# Mutating a nanobody against TrmB

The target is the sugar-specific transcriptional regulator TrmB from Haloferacales.

Target sequence: MQQTVPTIEVPGELNSPAAKLVYLYLTTHDGASITDLQDGLEMKKISLYSILGTLSKRGFVRQDEERYHIAN

Starting nanobody, numbered sequentially: QVQLQESGGGLVAAGGSLRLSCAASGNTSGIILMGWYRQAPGKERELVASIFSDGETYYADSVKGRFTISRDNAKNTVYLAMASLKPEDTAVYYCAALLTVGSSAGSRRGNLVFYWGQGTQVTVSS

Structure prediction before any mutation:
Amino acid sequence: MQQTVPTIEVPGELNSPAAKLVYLYLTTHDGASITDLQDGLEMKKISLYSILGTLSKRGFVRQDEERYHIAN
Amino acid sequence: QVQLQESGGGLVAAGGSLRLSCAASGNTSGIILMGWYRQAPGKERELVASIFSDGETYYADSVKGRFTISRDNAKNTVYLAMASLKPEDTAVYYCAALLTVGSSAGSRRGNLVFYWGQGTQVTVSS
């Protein structure tokens, strides 16, 4: 029987400064690409994808082609 | 929807080499990155190496120059070549993949989801 390991970040409302920054950036922009986020927040791509995965799991973010948006 | 099968772990003497493999099967469209994480007893899981769909790679500082991640695009398989192994590399190594799931046909729309393998033990003896 195979089990999947849950996500790395703890559930709950945005409890890391990095996650809050990504959320705020997306709130104040009409979507953003990974490059936009890298440039705007000066964060590594691997870190951004980890955060986006967590935000998406929590229902805050969705992807549309190359852009990431706050989800409603 | 996606399953990850790891192989290649084992016991090896310090200074030795191992090659880990991770095959992704199922609905593999939408893979953004694949990579390897490791967790030693009593420590948190840490990123070791990743390869993005565009071929860009990332390595943790502790493994740069010793480990190489590569991908066989035709098989959705990622490899971690581990050389100059040290006792500090002893850990359970997990394959991970980040995908967009829930997409409409022909579009990359949906949620980002991490999938994980069961892990493979690497033990480096002095």

All structures and outcomes here are computed predictions, untested by experiment.

## Step 1: p.Glu56Asp, p.Arg109Glu

Together, p.Glu56Asp in CDR2 and p.Arg109Glu in CDR3 are predicted to impair binding. Originally, binder Glu56 forms a salt bridge with target Lys45, and binder Arg109 with target Asp64 and Glu65. The variant cannot be placed reliably, so the starting nanobody remains the working design.

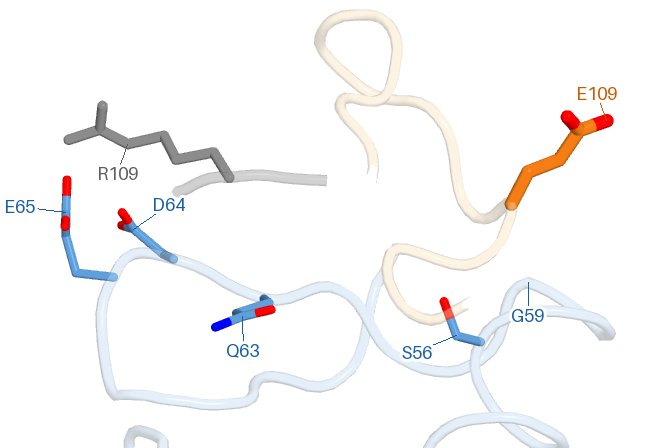
Mutation p.Arg109Glu overlaid on the earlier pose, with the old side chain gray, the new orange, and target Gln63, Asp64 and Glu65 blue. Dashes in these pictures mark polar contacts in a single prediction; the discussion ignores those that don't recur across predictions.

## Step 2: p.Glu56Asp, p.Arg109Glu, p.Gly110Arg

Combining p.Glu56Asp and p.Arg109Glu with p.Gly110Arg gives a predicted gain and a new working design. Binder Asp56 pairs with target Lys45, and binder Glu109 lies against target Arg62. The nanobody's Arg108 takes over the salt bridges to target Asp64 and Glu65, while it and Thr100 lose contacts with target Gln63.

Only Arg110 distinguishes this nanobody from the previous variant, so it earns the credit in this background. Its backbone hydrogen bond to target Gln63 is unchanged; replacing flexible glycine may steady the loop.

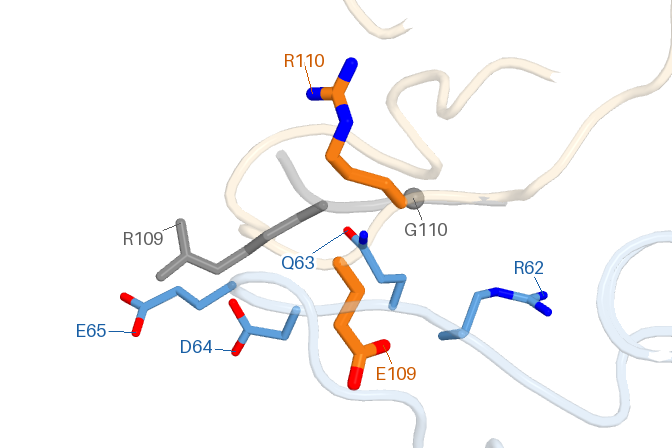
Mutations p.Arg109Glu and p.Gly110Arg beside target Arg62 through Glu65.

## Step 3: p.Arg110Gln, p.Asn111Asp

The CDR3 pair p.Arg110Gln and p.Asn111Asp is inferior by the score and is dropped. Binder Gln110 keeps the backbone bond to target Gln63, and binder position 111 trades a hydrogen bond and packing with target Arg62 for a salt bridge. These plausible contacts do not explain the loss.

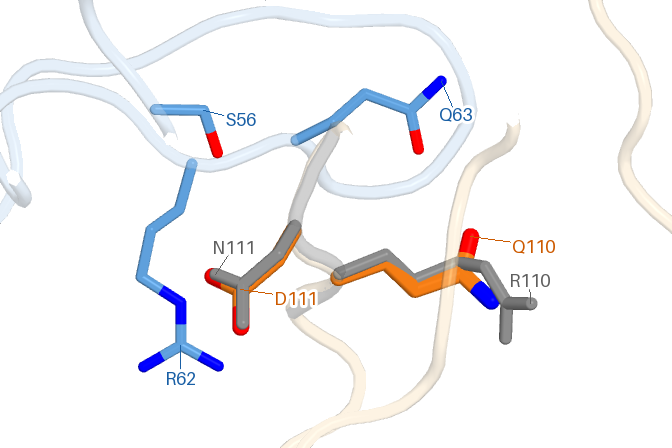
Mutations p.Arg110Gln and p.Asn111Asp with target Ser56, Arg62 and Gln63.

## Step 4: p.Asp56Leu, p.Leu112Ile, p.Phe114Arg

A large predicted loss follows p.Asp56Leu, p.Leu112Ile and p.Phe114Arg. Leucine cannot reproduce binder Asp56's salt bridge to target Lys45. In the working design's CDR3, Leu112 rests against target Leu52, Gly53 and Tyr68, and Phe114 against target Ser50. No dependable complex emerges, and the three effects cannot be separated.

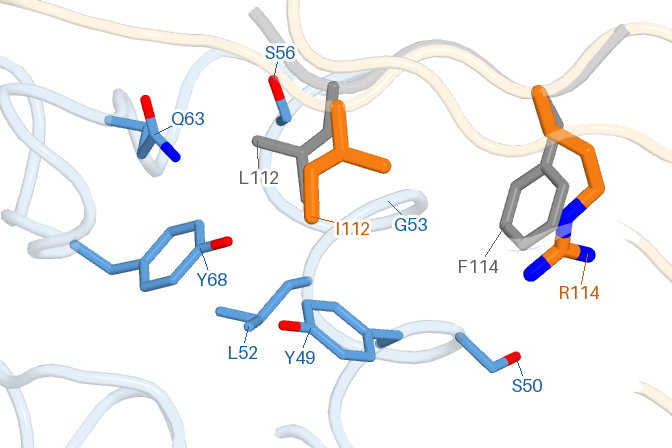
Mutations p.Leu112Ile and p.Phe114Arg on the earlier pose, near target Ser50, Leu52 and Tyr68.

## Step 5: p.Tyr58Trp, p.Glu109Gln

Introducing p.Tyr58Trp and p.Glu109Gln is predicted to diminish binding sharply. Beforehand, binder Tyr58 in CDR2 contacts target Ile46, and binder Glu109 contacts target Arg62. A bulkier ring or the missing negative charge could matter, but the variant's position is too uncertain to tell.

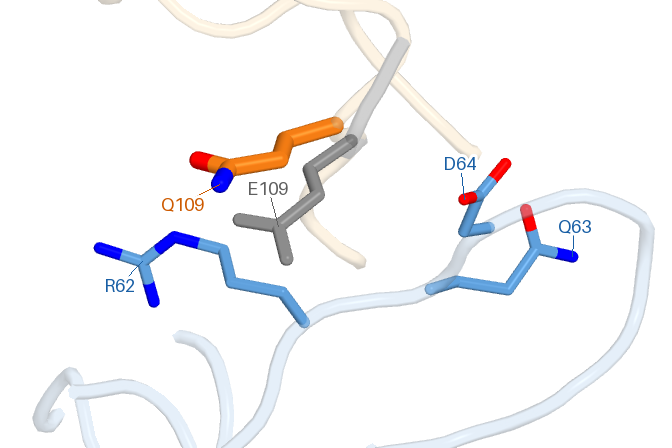
Mutation p.Glu109Gln on the earlier pose, near target Arg62, Gln63 and Asp64.

## Step 6: p.Leu33Ala, p.Tyr58Phe

With p.Leu33Ala and p.Tyr58Phe, the nanobody is far inferior by the score. Alanine shortens a CDR1 side chain that meets target Tyr49, while phenylalanine removes the hydroxyl from the ring against target Ile46. Reduced hydrophobic contact is a possible cause, though there is no trustworthy arrangement to inspect.

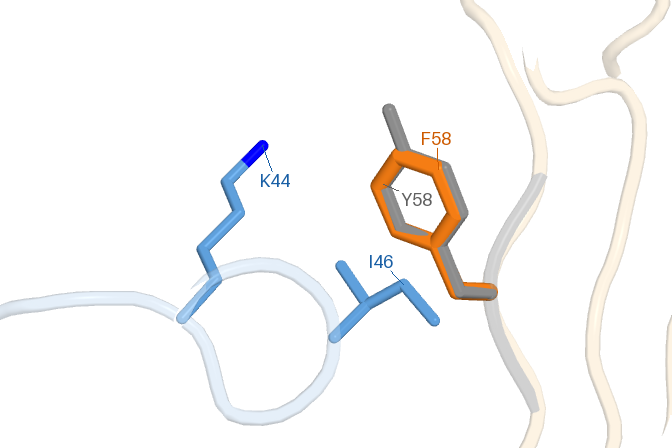
Mutation p.Tyr58Phe on the earlier pose, near target Lys44 and Ile46.

## Step 7: p.Ile31Leu, p.Thr100Gly

Mutations p.Ile31Leu in CDR1 and p.Thr100Gly in CDR3 are predicted to improve binding and join the working design. Before and after, binder residue 31 has no persistent target contact, and binder residue 100 only grazes target Gln63. The benefit may be indirect: binder Arg108 gains packing against target Glu65, and binder Leu112 against target Ser56 and Gln63.

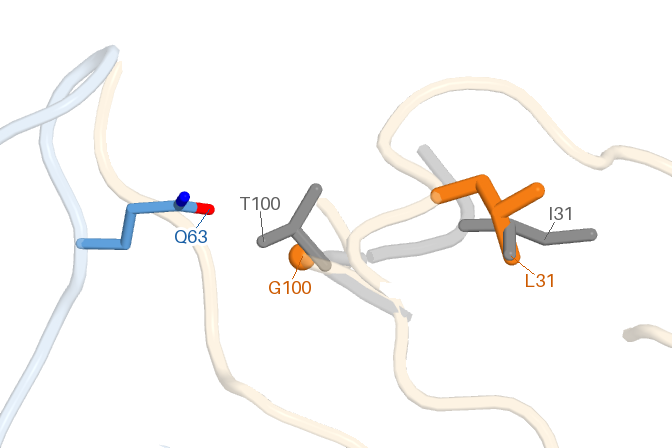
Mutations p.Ile31Leu and p.Thr100Gly with target Gln63.

## Step 8: p.Phe52Tyr, p.Arg110Lys

Pairing p.Phe52Tyr with p.Arg110Lys is predicted to impair binding severely. The CDR2 ring still covers target Lys45, Ile46 and Tyr49, and adds a hydrogen bond to the Ile46 backbone. Binder Lys110 preserves the backbone bond to target Gln63. Binder Asp56 loses its packing against Lys45, which hardly accounts for so large a drop.

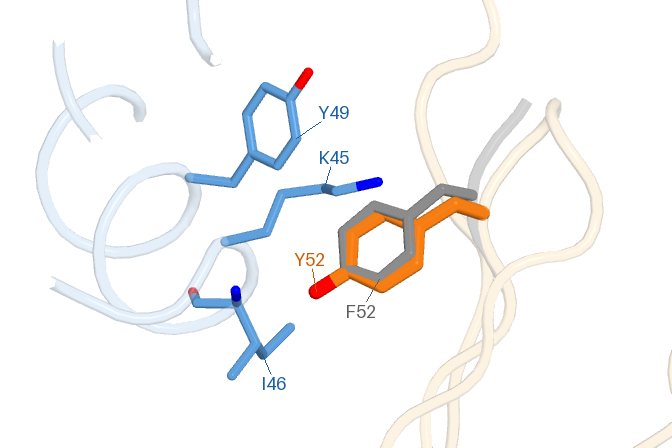
Mutation p.Phe52Tyr with target Lys45, Ile46 and Tyr49.

## Step 9: p.Ser103Ile, p.Phe114Glu

The CDR3 pair p.Ser103Ile and p.Phe114Glu is predicted to boost binding and is carried forward. Where serine only brushes target Arg62, binder Ile103 packs against it, perhaps using arginine's nonpolar stem. Binder Glu114 gives up the phenylalanine's contact with target Ser50 and finds no steady partner. Either mutation could supply the gain.

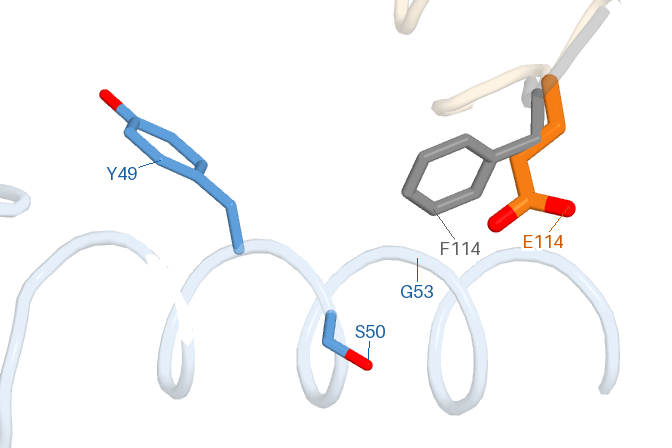
Mutation p.Phe114Glu with target Tyr49, Ser50 and Gly53.

## Step 10: p.Ile32Ala, p.Arg108Leu

Together, p.Ile32Ala and p.Arg108Leu bring a large predicted loss. Alanine trims a CDR1 side chain lying on target Tyr49, and uncharged leucine cannot make binder Arg108's salt bridges to target Asp64 and Glu65. Either could explain why the variant finds no convincing placement.

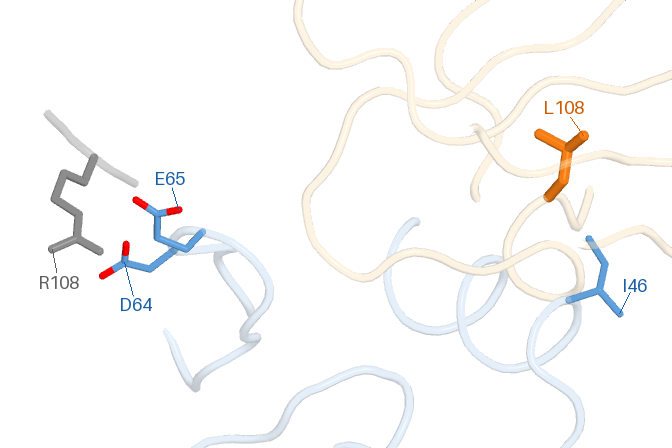
Mutation p.Arg108Leu on the earlier pose, near target Asp64 and Glu65.

## Step 11: p.Glu109Arg, p.Arg110Gly

Restoring two starting residues through p.Glu109Arg and p.Arg110Gly is predicted to diminish binding greatly. In the working design, Glu109 now has a salt bridge to target Arg62 and a hydrogen bond to target His69. Arginine might repel Arg62, and glycine might loosen the backbone pairing with target Gln63, but the new geometry is uncertain.

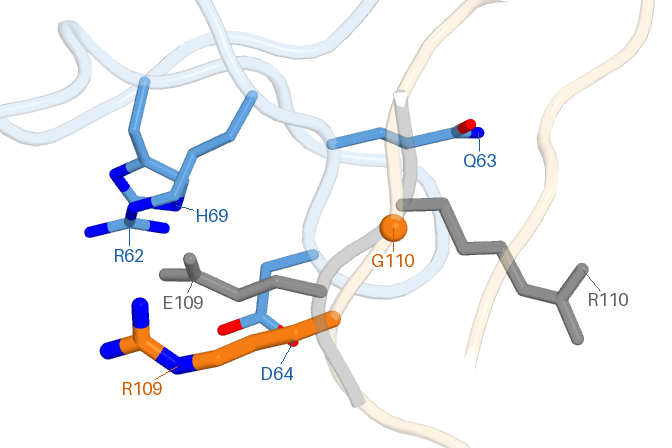
Mutations p.Glu109Arg and p.Arg110Gly with target Arg62, Gln63 and His69.

## Step 12: p.Tyr58Leu, p.Leu112Ile

The variant carrying p.Tyr58Leu and p.Leu112Ile is much inferior by the score. Binder Leu58 still reaches target Ile46, and binder Ile112 keeps leucine's partners except target Gln63. Elsewhere, framework Leu47 loses its packing on target Ile46, as does binder Asp56 on target Lys45. Shape appears to matter beyond hydrophobicity at one or both mutated sites.

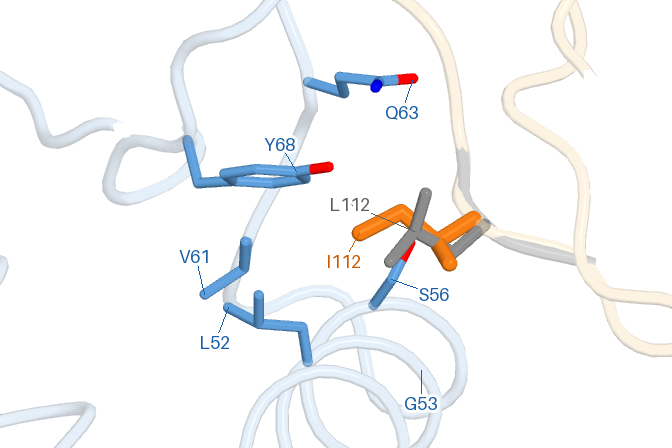
Mutation p.Leu112Ile with target Leu52, Ser56, Gln63 and Tyr68.

## Step 13: p.Ile32Phe, p.Glu109Arg

Mutations p.Ile32Phe and p.Glu109Arg are predicted to impair binding heavily. Phenylalanine may crowd target Tyr49, where isoleucine fits, and arginine again reverses the charge facing target Arg62. Neither idea can be confirmed, since the nanobody has no well-defined position.

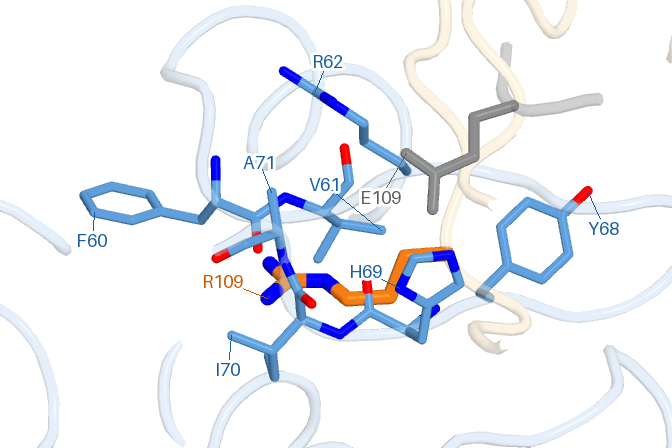
Mutation p.Glu109Arg on the earlier pose, near target Arg62 and His69.

## Step 14: p.Tyr58Ile, p.Arg108Asn

Combining p.Tyr58Ile with p.Arg108Asn gives a predicted loss. Short, neutral Asn108 on the binder only skims target Asp64 and Glu65, forfeiting the salt bridges. Binder Ile58 retains contact with target Ile46, but binder Leu47 and Asp56 lose the same packing as in step 12, suggesting that the tyrosine supports its neighbours.

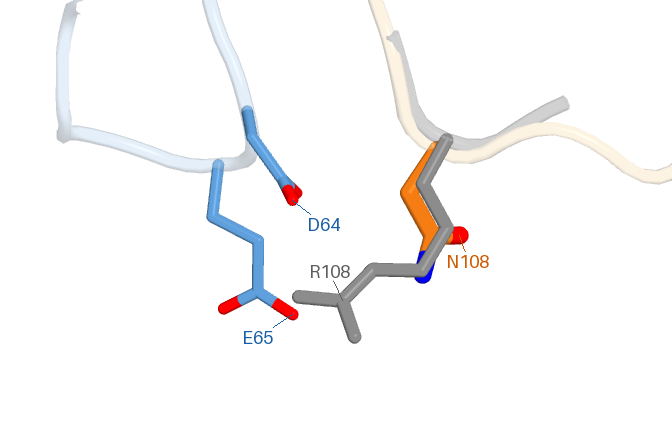
Mutation p.Arg108Asn with target Asp64 and Glu65.

## Step 15: p.Ile103Leu, p.Arg110Ser

Introducing p.Ile103Leu and p.Arg110Ser is predicted to diminish binding steeply. In the working design, Ile103 leans on target Arg62, and Arg110 pairs with the backbone of target Gln63. Both replacements could in principle do likewise, so the contacts leave the lack of a reliable complex unexplained.

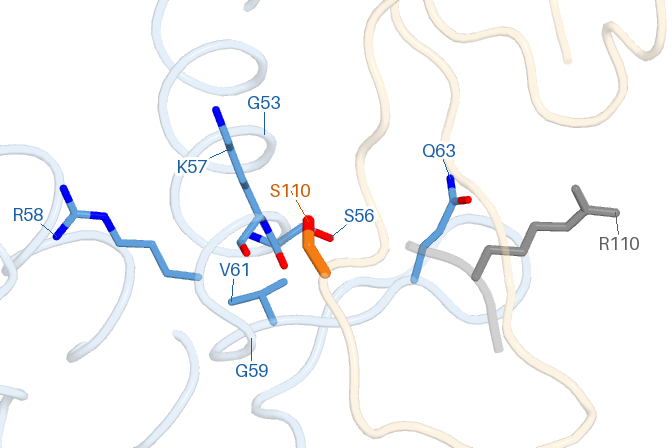
Mutation p.Arg110Ser on the earlier pose, near target Ser56, Val61 and Gln63.

## Step 16: p.Asp54Tyr, p.Asn111Ile

With p.Asp54Tyr and p.Asn111Ile, the predicted loss is large. Binder Asp54 in CDR2 forms a salt bridge with target Lys45, whereas binder Asn111 only grazes target Ser56, Val61 and Arg62. Removing the acid is a plausible cause, but it is not tested alone and the variant's placement is unresolved.

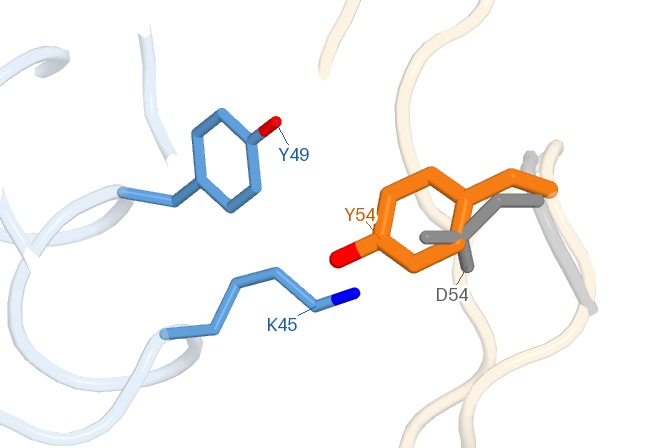
Mutation p.Asp54Tyr on the earlier pose, near target Lys45 and Tyr49.

## Step 17: p.Tyr58Trp, p.Ile103Val, p.Leu112Arg

The combination of p.Tyr58Trp, p.Ile103Val and p.Leu112Arg is far inferior by the score. It enlarges the ring on target Ile46, shortens the side chain on target Arg62, and puts a charge where leucine meets target Leu52 and Tyr68. Burying that charge would probably be costly, though no credible complex is available to show it.

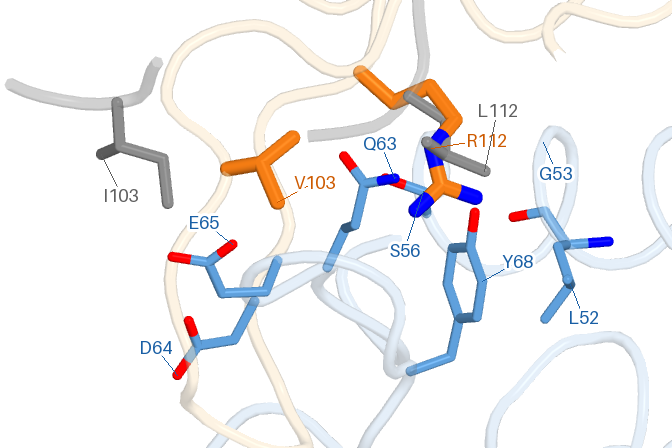
Mutations p.Leu112Arg and p.Ile103Val on the earlier pose, near target Leu52, Gln63 and Tyr68.

## What the predictions favor

The best design is that of step 9, far superior to the start by the score. It carries p.Ile31Leu, p.Glu56Asp, p.Thr100Gly, p.Ser103Ile, p.Arg109Glu, p.Gly110Arg and p.Phe114Glu.

Final sequence: QVQLQESGGGLVAAGGSLRLSCAASGNTSGLILMGWYRQAPGKERELVASIFSDGDTYYADSVKGRFTISRDNAKNTVYLAMASLKPEDTAVYYCAALLGVGISAGSRERNLVEYWGQGTQVTVSS

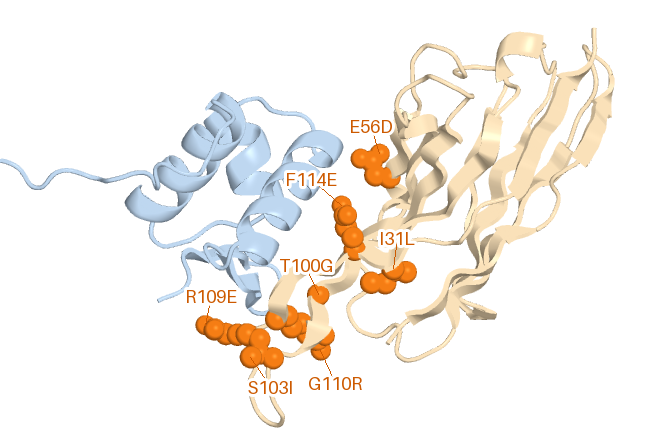
The final complex, with the target pale blue, the binder pale orange and mutated side chains as orange spheres.

On the target's helical surface, the predictions favor closely fitted hydrophobic side chains: binder Ile32, Leu33, Phe52 and Leu98 around target Tyr49, binder Leu47, Phe52 and Tyr58 around target Ile46, and binder Leu112 between target Leu52 and the strand residue Tyr68. Acids at binder positions 54 and 56 complement target Lys45.

Along the target's strands and adjoining loop, they favor positive binder Arg108 against target Asp64 and Glu65, with acidic Glu109 and nonpolar Ile103 of the binder against target Arg62. Binder position 110 bonds to target Gln63 through its backbone, with arginine preferred over glycine.

The predictions argue against removing these charge pairs or reshaping the hydrophobic contacts, even conservatively. Because the mutations come in groups, most of these preferences remain inferences.